Student: The target is an EthD family reductase from Actinomycetota: MIKTVTLLARRPDLTSEQFHDHWKNVHAPLVLAMSRVRRYVQCRPLVVPGREAPCDGVAEVWYDSVEDFLATADSPEYERLLDDEKNFMGAKTQDSVFVIVEEDEILAG

The starting antibody Fv is: VH: EVKLEESGAELVRPGASVTLSCAASGYTFTSDSVHWVKQPPVGGLEWIGTLNLKFNLTAYNQNFKGRATLTADKSSSTAYMELRSLTSEDSAVYYCTRVKRFSYGDYYYKVTDYWGQGTSVTVSS VL: DIQMTQSPSSLSASLGGKVTITCQSSQDTEGYLGWYQHKPGKGPRLLIHYNSKLLPDIPSRFSGSGSGRDYSFSISNLEPEDTATYYCLQQGVFPRTFGAGTKLELK

Predicted complex (target, then binder):
Amino acid sequence: MIKTVTLLARRPDLTSEQFHDHWKNVHAPLVLAMSRVRRYVQCRPLVVPGREAPCDGVAEVWYDSVEDFLATADSPEYERLLDDEKNFMGAKTQDSVFVIVEEDEILAG
Amino acid sequence: EVKLEESGAELVRPGASVTLSCAASGYTFTSDSVHWVKQPPVGGLEWIGTLNLKFNLTAYNQNFKGRATLTADKSSSTAYMELRSLTSEDSAVYYCTRVKRFSYGDYYYKVTDYWGQGTSVTVSS
Amino acid sequence: DIQMTQSPSSLSASLGGKVTITCQSSQDTEGYLGWYQHKPGKGPRLLIHYNSKLLPDIPSRFSGSGSGRDYSFSISNLEPEDTATYYCLQQGVFPRTFGAGTKLELK
């Protein structure tokens, strides 16, 4: 089991509301069309006074293996996903984060 | 125009290593995976492995795990395959290839299929 | 790795006729299966992708069908240019794997 973690930045011409609406209602179904995805979570940063969030969203996507992620990345469904990113995500910057991880579950919840 | 230009023919000794190159032009090199395929003089085509350039991830056919290494130089848009511990069974033509799938709305997938000219490798005993 | 069982290994057929080649995969490929033509002295050429979708400029006398683990490829109205070796390729999981090939000769 592996997970990808992506920090998203909204397209500068969109409001936060427009970004999150597109992400949840338009983009999420495209992720669900990828048959190798086992779990998908969209994280919305909380507004914390005095603490600016480094991103507009965090996407967590689970796969059974690196090979399943690679097969997904090479699929037509993933091409649709990439095409849709232009509709709500900003250009990648030095603050852009993408990481592939394994999880060590220390406490089951 | 998409082109994949492969390196020239190789004559090598058993037990040696060889590194083949595949120079890409006419598209964004990092947007697609590069794949390597073996054509032996007798027998069928064999998929060696894939390098996804967006994520720098590889997958190899079991027959080549531990012997093949796929890399790339993004600044020169060139993919490489190193094949180690060569035997006479590795004498073949080796292709690099790019296959990209596109969607047209909900109904169609457009696929582009581009191959290098192939590199002949001869392992002489 | 997924095993692809391609049948038959060779065919001999007449001009204007029809041939059918099959591939069975050891696992469901979800329709991610292509068909290649390979002629001596040339690189392989993709004819059909995603089971049944013809590439541009490929004549409609080539066809593919199937689902799950079982796939078929047919050539109708055979022409001399169809003499080649044909391969299925599963693309549903990595590593991708070819069938063993079918050598087609025209009489």

Where do they meet?

Tutor: Mostly along the target's helical stretches between Val66 and Asp83, including the loop residues Asp74 and Ser75. Loop residues Ser35 and Arg36 and strand residues Phe98 and Ile100 complete the site. H: and L: mark the antibody's heavy and light chains, each numbered sequentially, and unprefixed residues are the target's. Every structure and outcome here is a prediction, not a measurement.

Student: Does mutating H:Asn52 to Tyr and L:Tyr32 to Asp strengthen or weaken the complex?

Tutor: It is predicted to weaken it. In CDR-H2, H:Tyr52 keeps the Leu70 contact and adds a hydrogen bond to Asp74. In CDR-L1, however, L:Asp32 loses the tyrosine's packing on Pro76 and hydrogen bond to Glu77. Another carboxylate may be unwelcome on this acidic surface.

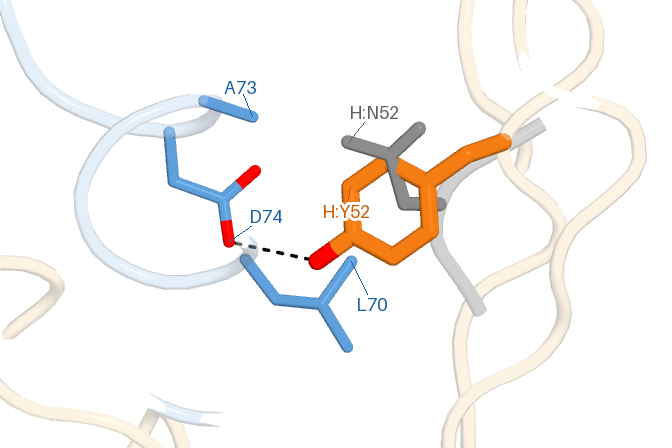
H:Asn52 to Tyr beside Leu70, Ala73 and Asp74, with the old side chain gray, the new one orange and target residues blue. Each close-up shows one of several predicted models, with close polar atoms joined by dashes; the text goes by what most predictions agree on, which may be fewer bonds.

Student: Does binding rise after H:Arg101 to Tyr and L:Phe94 to Arg?

Tutor: No, predicted binding falls sharply, and the variant has no reliable placement. H:Arg101, in CDR-H3, only grazes Glu79 in the starting design, whereas L:Phe94, in CDR-L3, rests on Leu70, Ala71 and Asp74. A charge may suit that partly hydrophobic patch poorly.

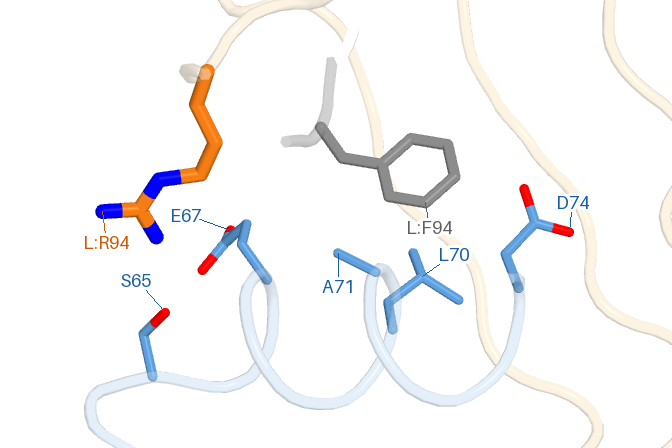
L:Phe94 to Arg, overlaid on the earlier pose, near Leu70, Ala71 and Asp74.

Student: Suppose I introduce H:Ala59 to Leu and H:Arg101 to Ser. What happens?

Tutor: Predicted binding decreases greatly, again without a dependable pose. The original residues only brush Leu70 and Glu79, respectively, so their contacts don't explain the drop.

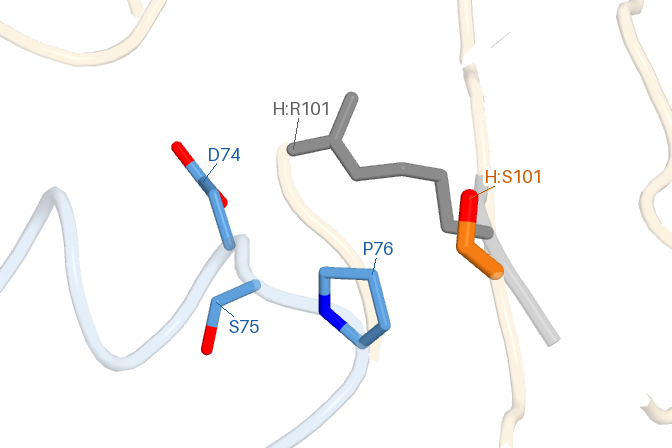
H:Arg101 to Ser near Asp74, Ser75 and Pro76.

Student: Do H:Arg101 to Tyr and L:Tyr32 to His strengthen or weaken the complex?

Tutor: They strengthen it in the model, and this variant replaces the start as the reference. H:Tyr101 lies against Ser75, Pro76 and Glu79, plausibly a good seat for a flat ring. L:His32 gives up Pro76 but keeps the hydrogen bond to Glu77. Asp74 trades its salt bridge with L:Arg96 for hydrogen bonds with H:Ser33 and H:Asn52. Since H:Tyr101 is accommodated here, L:Arg94 looks the likelier cause of that earlier collapse.

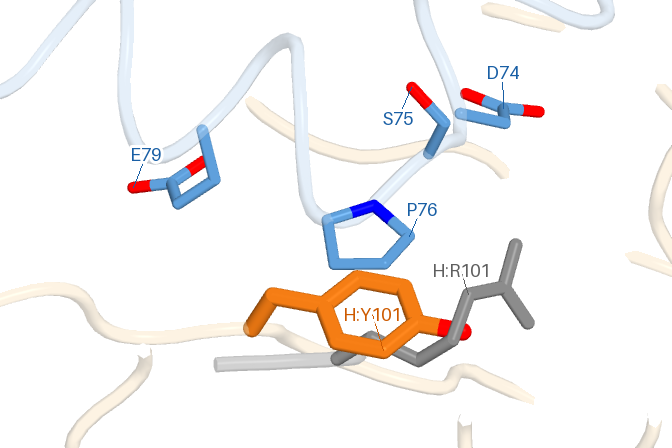
H:Arg101 to Tyr beside Ser75, Pro76 and Glu79.

Student: Does binding rise after H:Leu57 to Val, H:Tyr101 to Ser, H:Phe102 to Ile and L:Gly92 to Val?

Tutor: No, it is predicted to fall. In CDR-H2, H:Val57 keeps Leu70 but no longer reaches Val66 or Phe69, and H:Ser101 retains only Pro76. The other two positions make little contact before or after. Lost packing from the shorter side chains probably outweighs new salt bridges to Arg36 and Asp74.

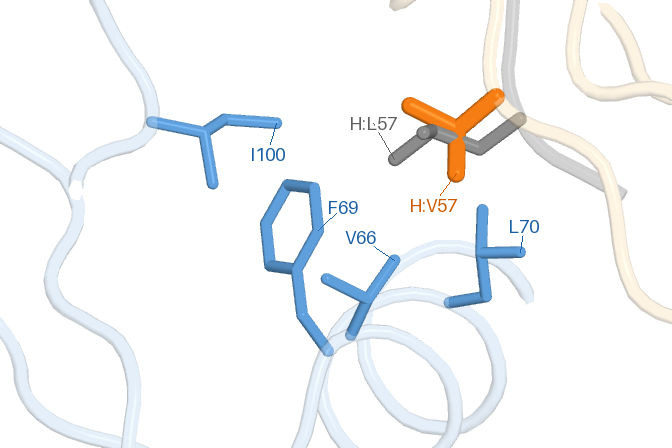
H:Leu57 to Val near Val66, Phe69, Leu70 and Ile100.

Student: What happens if I introduce H:Ser33 to Ala and H:Ala59 to Ile?

Tutor: Predicted binding decreases. H:Ile59 gains packing on Glu67 and Leu70, but H:Ala33, in CDR-H1, lacks the hydroxyl that bonds to Asp74. Other residues take up Asp74, while H:Phe55 loses Ala73 and H:Leu57 loses Phe69. The added bulk may unsettle CDR-H2.

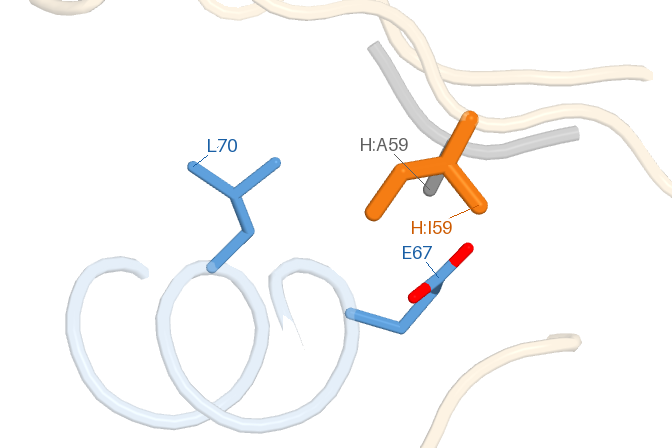
H:Ala59 to Ile beside Glu67 and Leu70.

Student: Do H:Ser33 to Thr, H:Lys54 to Arg, H:Phe102 to Tyr and H:Tyr108 to Asn strengthen or weaken the complex?

Tutor: Neither, as predicted binding is about the same, so the reference stands. H:Thr33 packs on Asp74 instead of hydrogen bonding, and H:His35 and L:Arg96 become its polar partners. H:Lys54 sits near the like-charged Lys92, whereas H:Arg54 leans on Leu82. H:Tyr102 just grazes Glu79, and H:108 has no lasting contact either way.

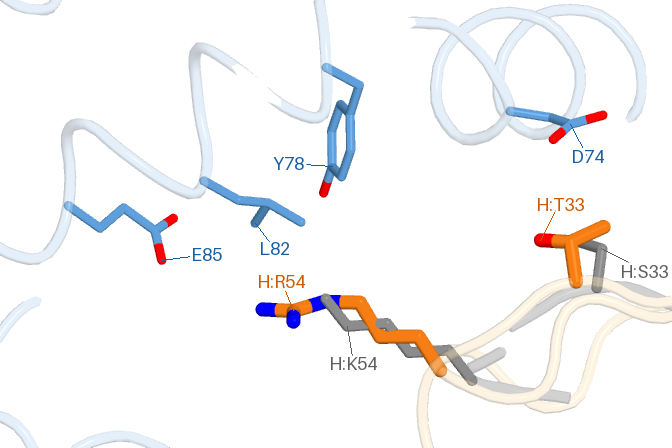
H:Lys54 to Arg and H:Ser33 to Thr, with Asp74, Tyr78, Leu82 and Glu85.

Student: Does binding rise after H:His35 to Lys and H:Tyr101 to Phe?

Tutor: No, it falls in the prediction. H:Lys35 turns a marginal contact with Asp74 into a salt bridge. H:Phe101 keeps Ser75 and Pro76 but exchanges Glu79 for Asp74, and H:Ser103 also loses Glu79. The missing hydroxyl may matter, or the lysine may be costly to shield from water.

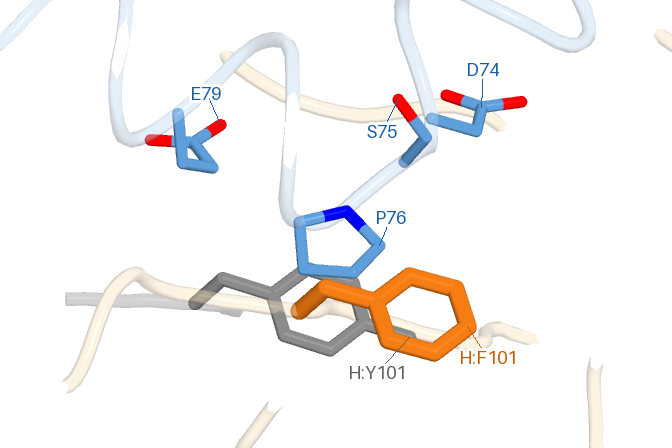
H:Tyr101 to Phe near Asp74, Ser75, Pro76 and Glu79.

Student: Suppose I introduce H:Lys54 to Arg, H:Val99 to Arg, H:Phe102 to Tyr and H:Ser103 to Val?

Tutor: Predicted binding increases, and this becomes the reference. H:Arg54 again meets Leu82. In CDR-H3, H:Val103 keeps serine's packing on Glu79 and Arg80, though not Asp83, and may better suit their nonpolar stems. H:Arg99 and H:Tyr102 make no persistent contact. The salt bridge from L:Arg96 to Asp74 returns, while L:His32 loses its bond to Glu77. No one mutation can be credited.

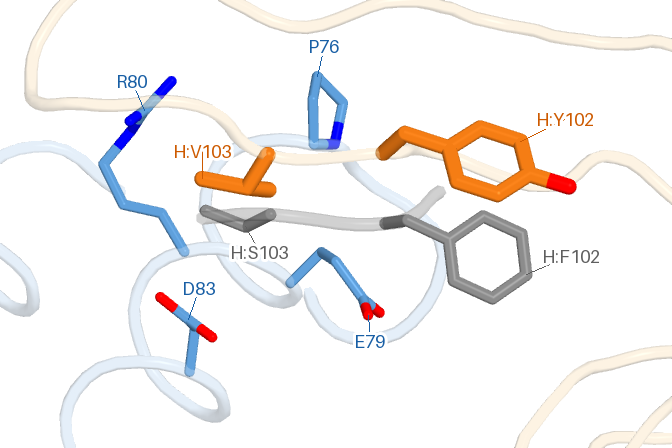
H:Ser103 to Val and H:Phe102 to Tyr near Pro76, Glu79, Arg80 and Asp83.

Student: Do H:Ser33 to Leu and H:Tyr108 to Phe strengthen or weaken the complex?

Tutor: They are predicted to weaken it. H:Leu33 presses on Asp74, which serine now only skims, and H:108 loses a faint contact with Arg80. H:Phe55 also loses Ala73, and L:Phe94 loses Ala71. A bulky hydrocarbon beside the carboxylate may disturb the surrounding fit.

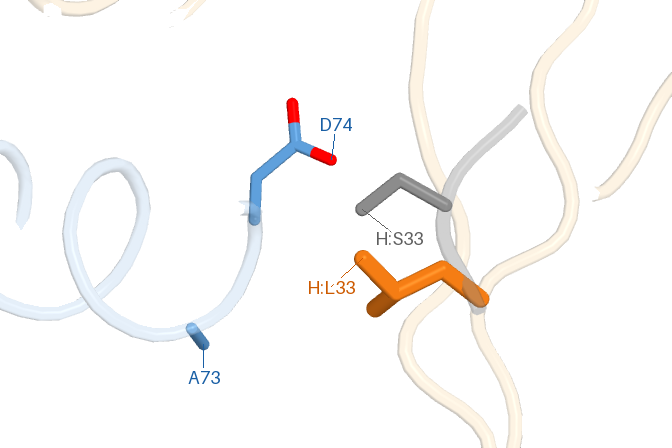
H:Ser33 to Leu beside Ala73 and Asp74.

Student: Does binding rise after H:Asn52 to Tyr, H:Phe55 to Ile, H:Tyr107 to Ile and H:Tyr108 to Phe?

Tutor: No, predicted binding falls. H:Tyr52 again bonds to Asp74, but H:Ile55 holds only Phe69 and Phe98, where phenylalanine also reaches Ala73 and Tyr78. That aromatic pocket probably prefers a ring. The two CDR-H3 positions lose their light touch on Arg80.

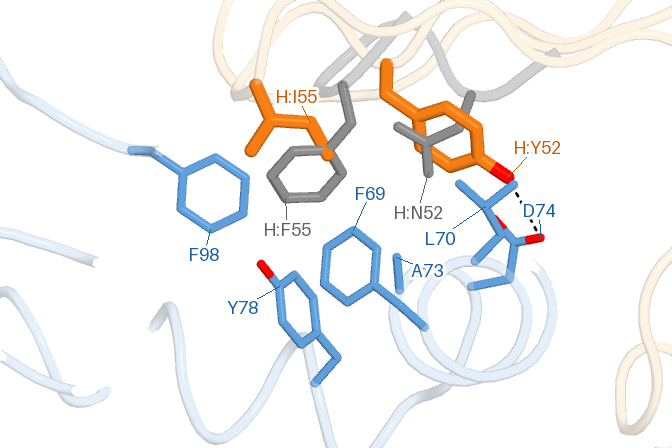
H:Phe55 to Ile and H:Asn52 to Tyr, with Phe69, Ala73, Asp74, Tyr78 and Phe98.

Student: What happens with H:Val103 to Leu and L:Glu30 to Leu?

Tutor: Predicted binding stays roughly put, so the reference is unchanged. H:Leu103 adds Asp83 to its Glu79 and Arg80 contacts, while L:Leu30, in CDR-L1, gives up a hydrogen bond to Ser35. The effects may cancel, or both may be small.

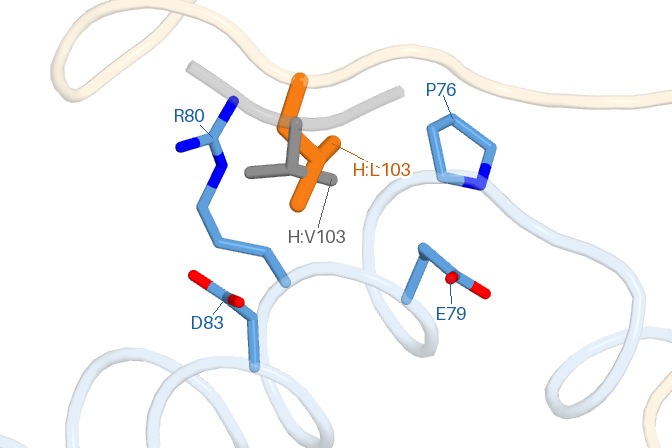
H:Val103 to Leu beside Glu79, Arg80 and Asp83.

Student: Do L:Gln91 to Thr and L:Phe94 to Leu strengthen or weaken the complex?

Tutor: They strengthen it in the model, giving a new reference. L:Thr91 drops a marginal contact with Arg36. L:Leu94 keeps Glu67 and Ala71 but leaves Leu70 and Asp74, and L:His32 regains its bond to Glu77. Smaller side chains might let CDR-L3 settle better, but the contacts alone don't account for the gain.

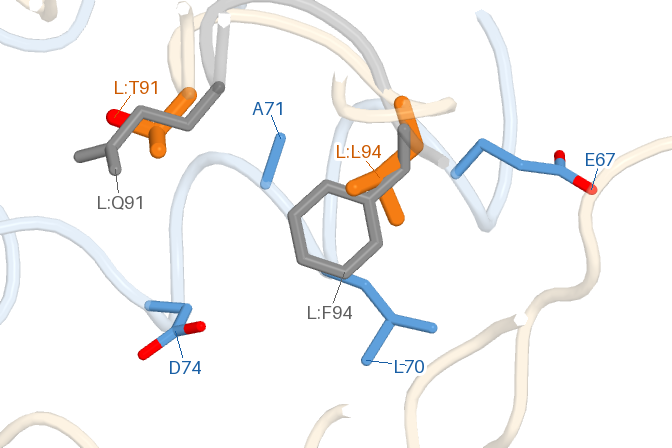
L:Phe94 to Leu and L:Gln91 to Thr near Glu67, Leu70, Ala71 and Asp74.

Student: Does binding rise after H:Arg54 to Tyr, H:Leu57 to Met, H:Tyr101 to Gln and H:Tyr109 to Asp?

Tutor: No, it is predicted to fall. H:Met57 adds Val66 and Ile100, but H:Tyr54 loses a slight contact with Leu82, and H:Gln101 keeps only Pro76. H:Asp109 forfeits the tyrosine's packing on Pro76 and Arg80, along with hydrogen bonds to Arg80 and the Pro76 backbone. Removing both CDR-H3 rings is the likely cost.

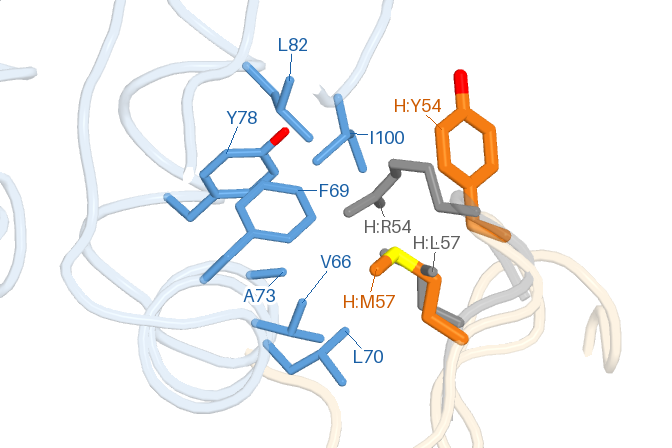
H:Leu57 to Met and H:Arg54 to Tyr, with Val66, Phe69, Leu70, Leu82 and Ile100.

Student: Suppose I introduce H:Asn52 to His and H:Thr58 to Met?

Tutor: Predicted binding decreases. As before, H:52 packs on Leu70 and H:58 only brushes it, so the direct contacts explain little. Elsewhere some contacts form, but H:His35 loses its bond to Asp74 and H:Tyr109 its packing on Arg80, perhaps through a small shift in pose.

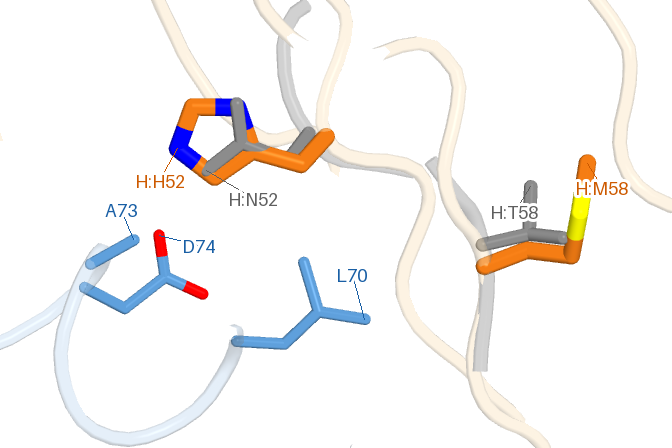
H:Asn52 to His near Leu70, Ala73 and Asp74.

Student: Which design is best overall?

Tutor: The reference carrying H:Arg54, H:Arg99, H:Tyr101, H:Tyr102, H:Val103, L:His32, L:Thr91 and L:Leu94. It has a confidently modelled interface and is predicted to bind far better than the start: VH: EVKLEESGAELVRPGASVTLSCAASGYTFTSDSVHWVKQPPVGGLEWIGTLNLRFNLTAYNQNFKGRATLTADKSSSTAYMELRSLTSEDSAVYYCTRRKYYVYGDYYYKVTDYWGQGTSVTVSS VL: DIQMTQSPSSLSASLGGKVTITCQSSQDTEGHLGWYQHKPGKGPRLLIHYNSKLLPDIPSRFSGSGSGRDYSFSISNLEPEDTATYYCLQTGVLPRTFGAGTKLELK

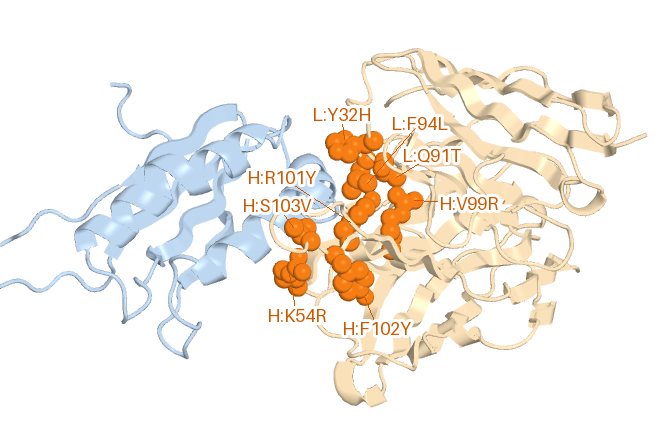
The whole final complex, with the target pale blue, the binder pale orange and changed side chains as orange spheres.

Student: So what does this target want from a binder?

Tutor: The predictions favor hydrophobic packing around a polar center. The H:Phe55 ring sits among Phe69, Ala73, Tyr78 and Phe98, with H:Leu57 covering Phe69 and Leu70, and L:Leu94 against Glu67 and Ala71. Tyrosines at H:101 and H:109 cover Pro76 and its neighbors, and an aliphatic side chain at H:103 lies along Glu79 and Arg80. Asp74 takes a hydrogen bond from H:His35 and a salt bridge from L:Arg96, while L:His32 bonds to Glu77.

They disfavor variants that remove those rings, shorten H:57, enlarge H:52 or H:59, or place leucine at H:33, lysine at H:35, aspartate at L:32 or arginine at L:94. Because the mutations come in groups, each preference is an inference, and an added contact alone is no guarantee of better predicted binding.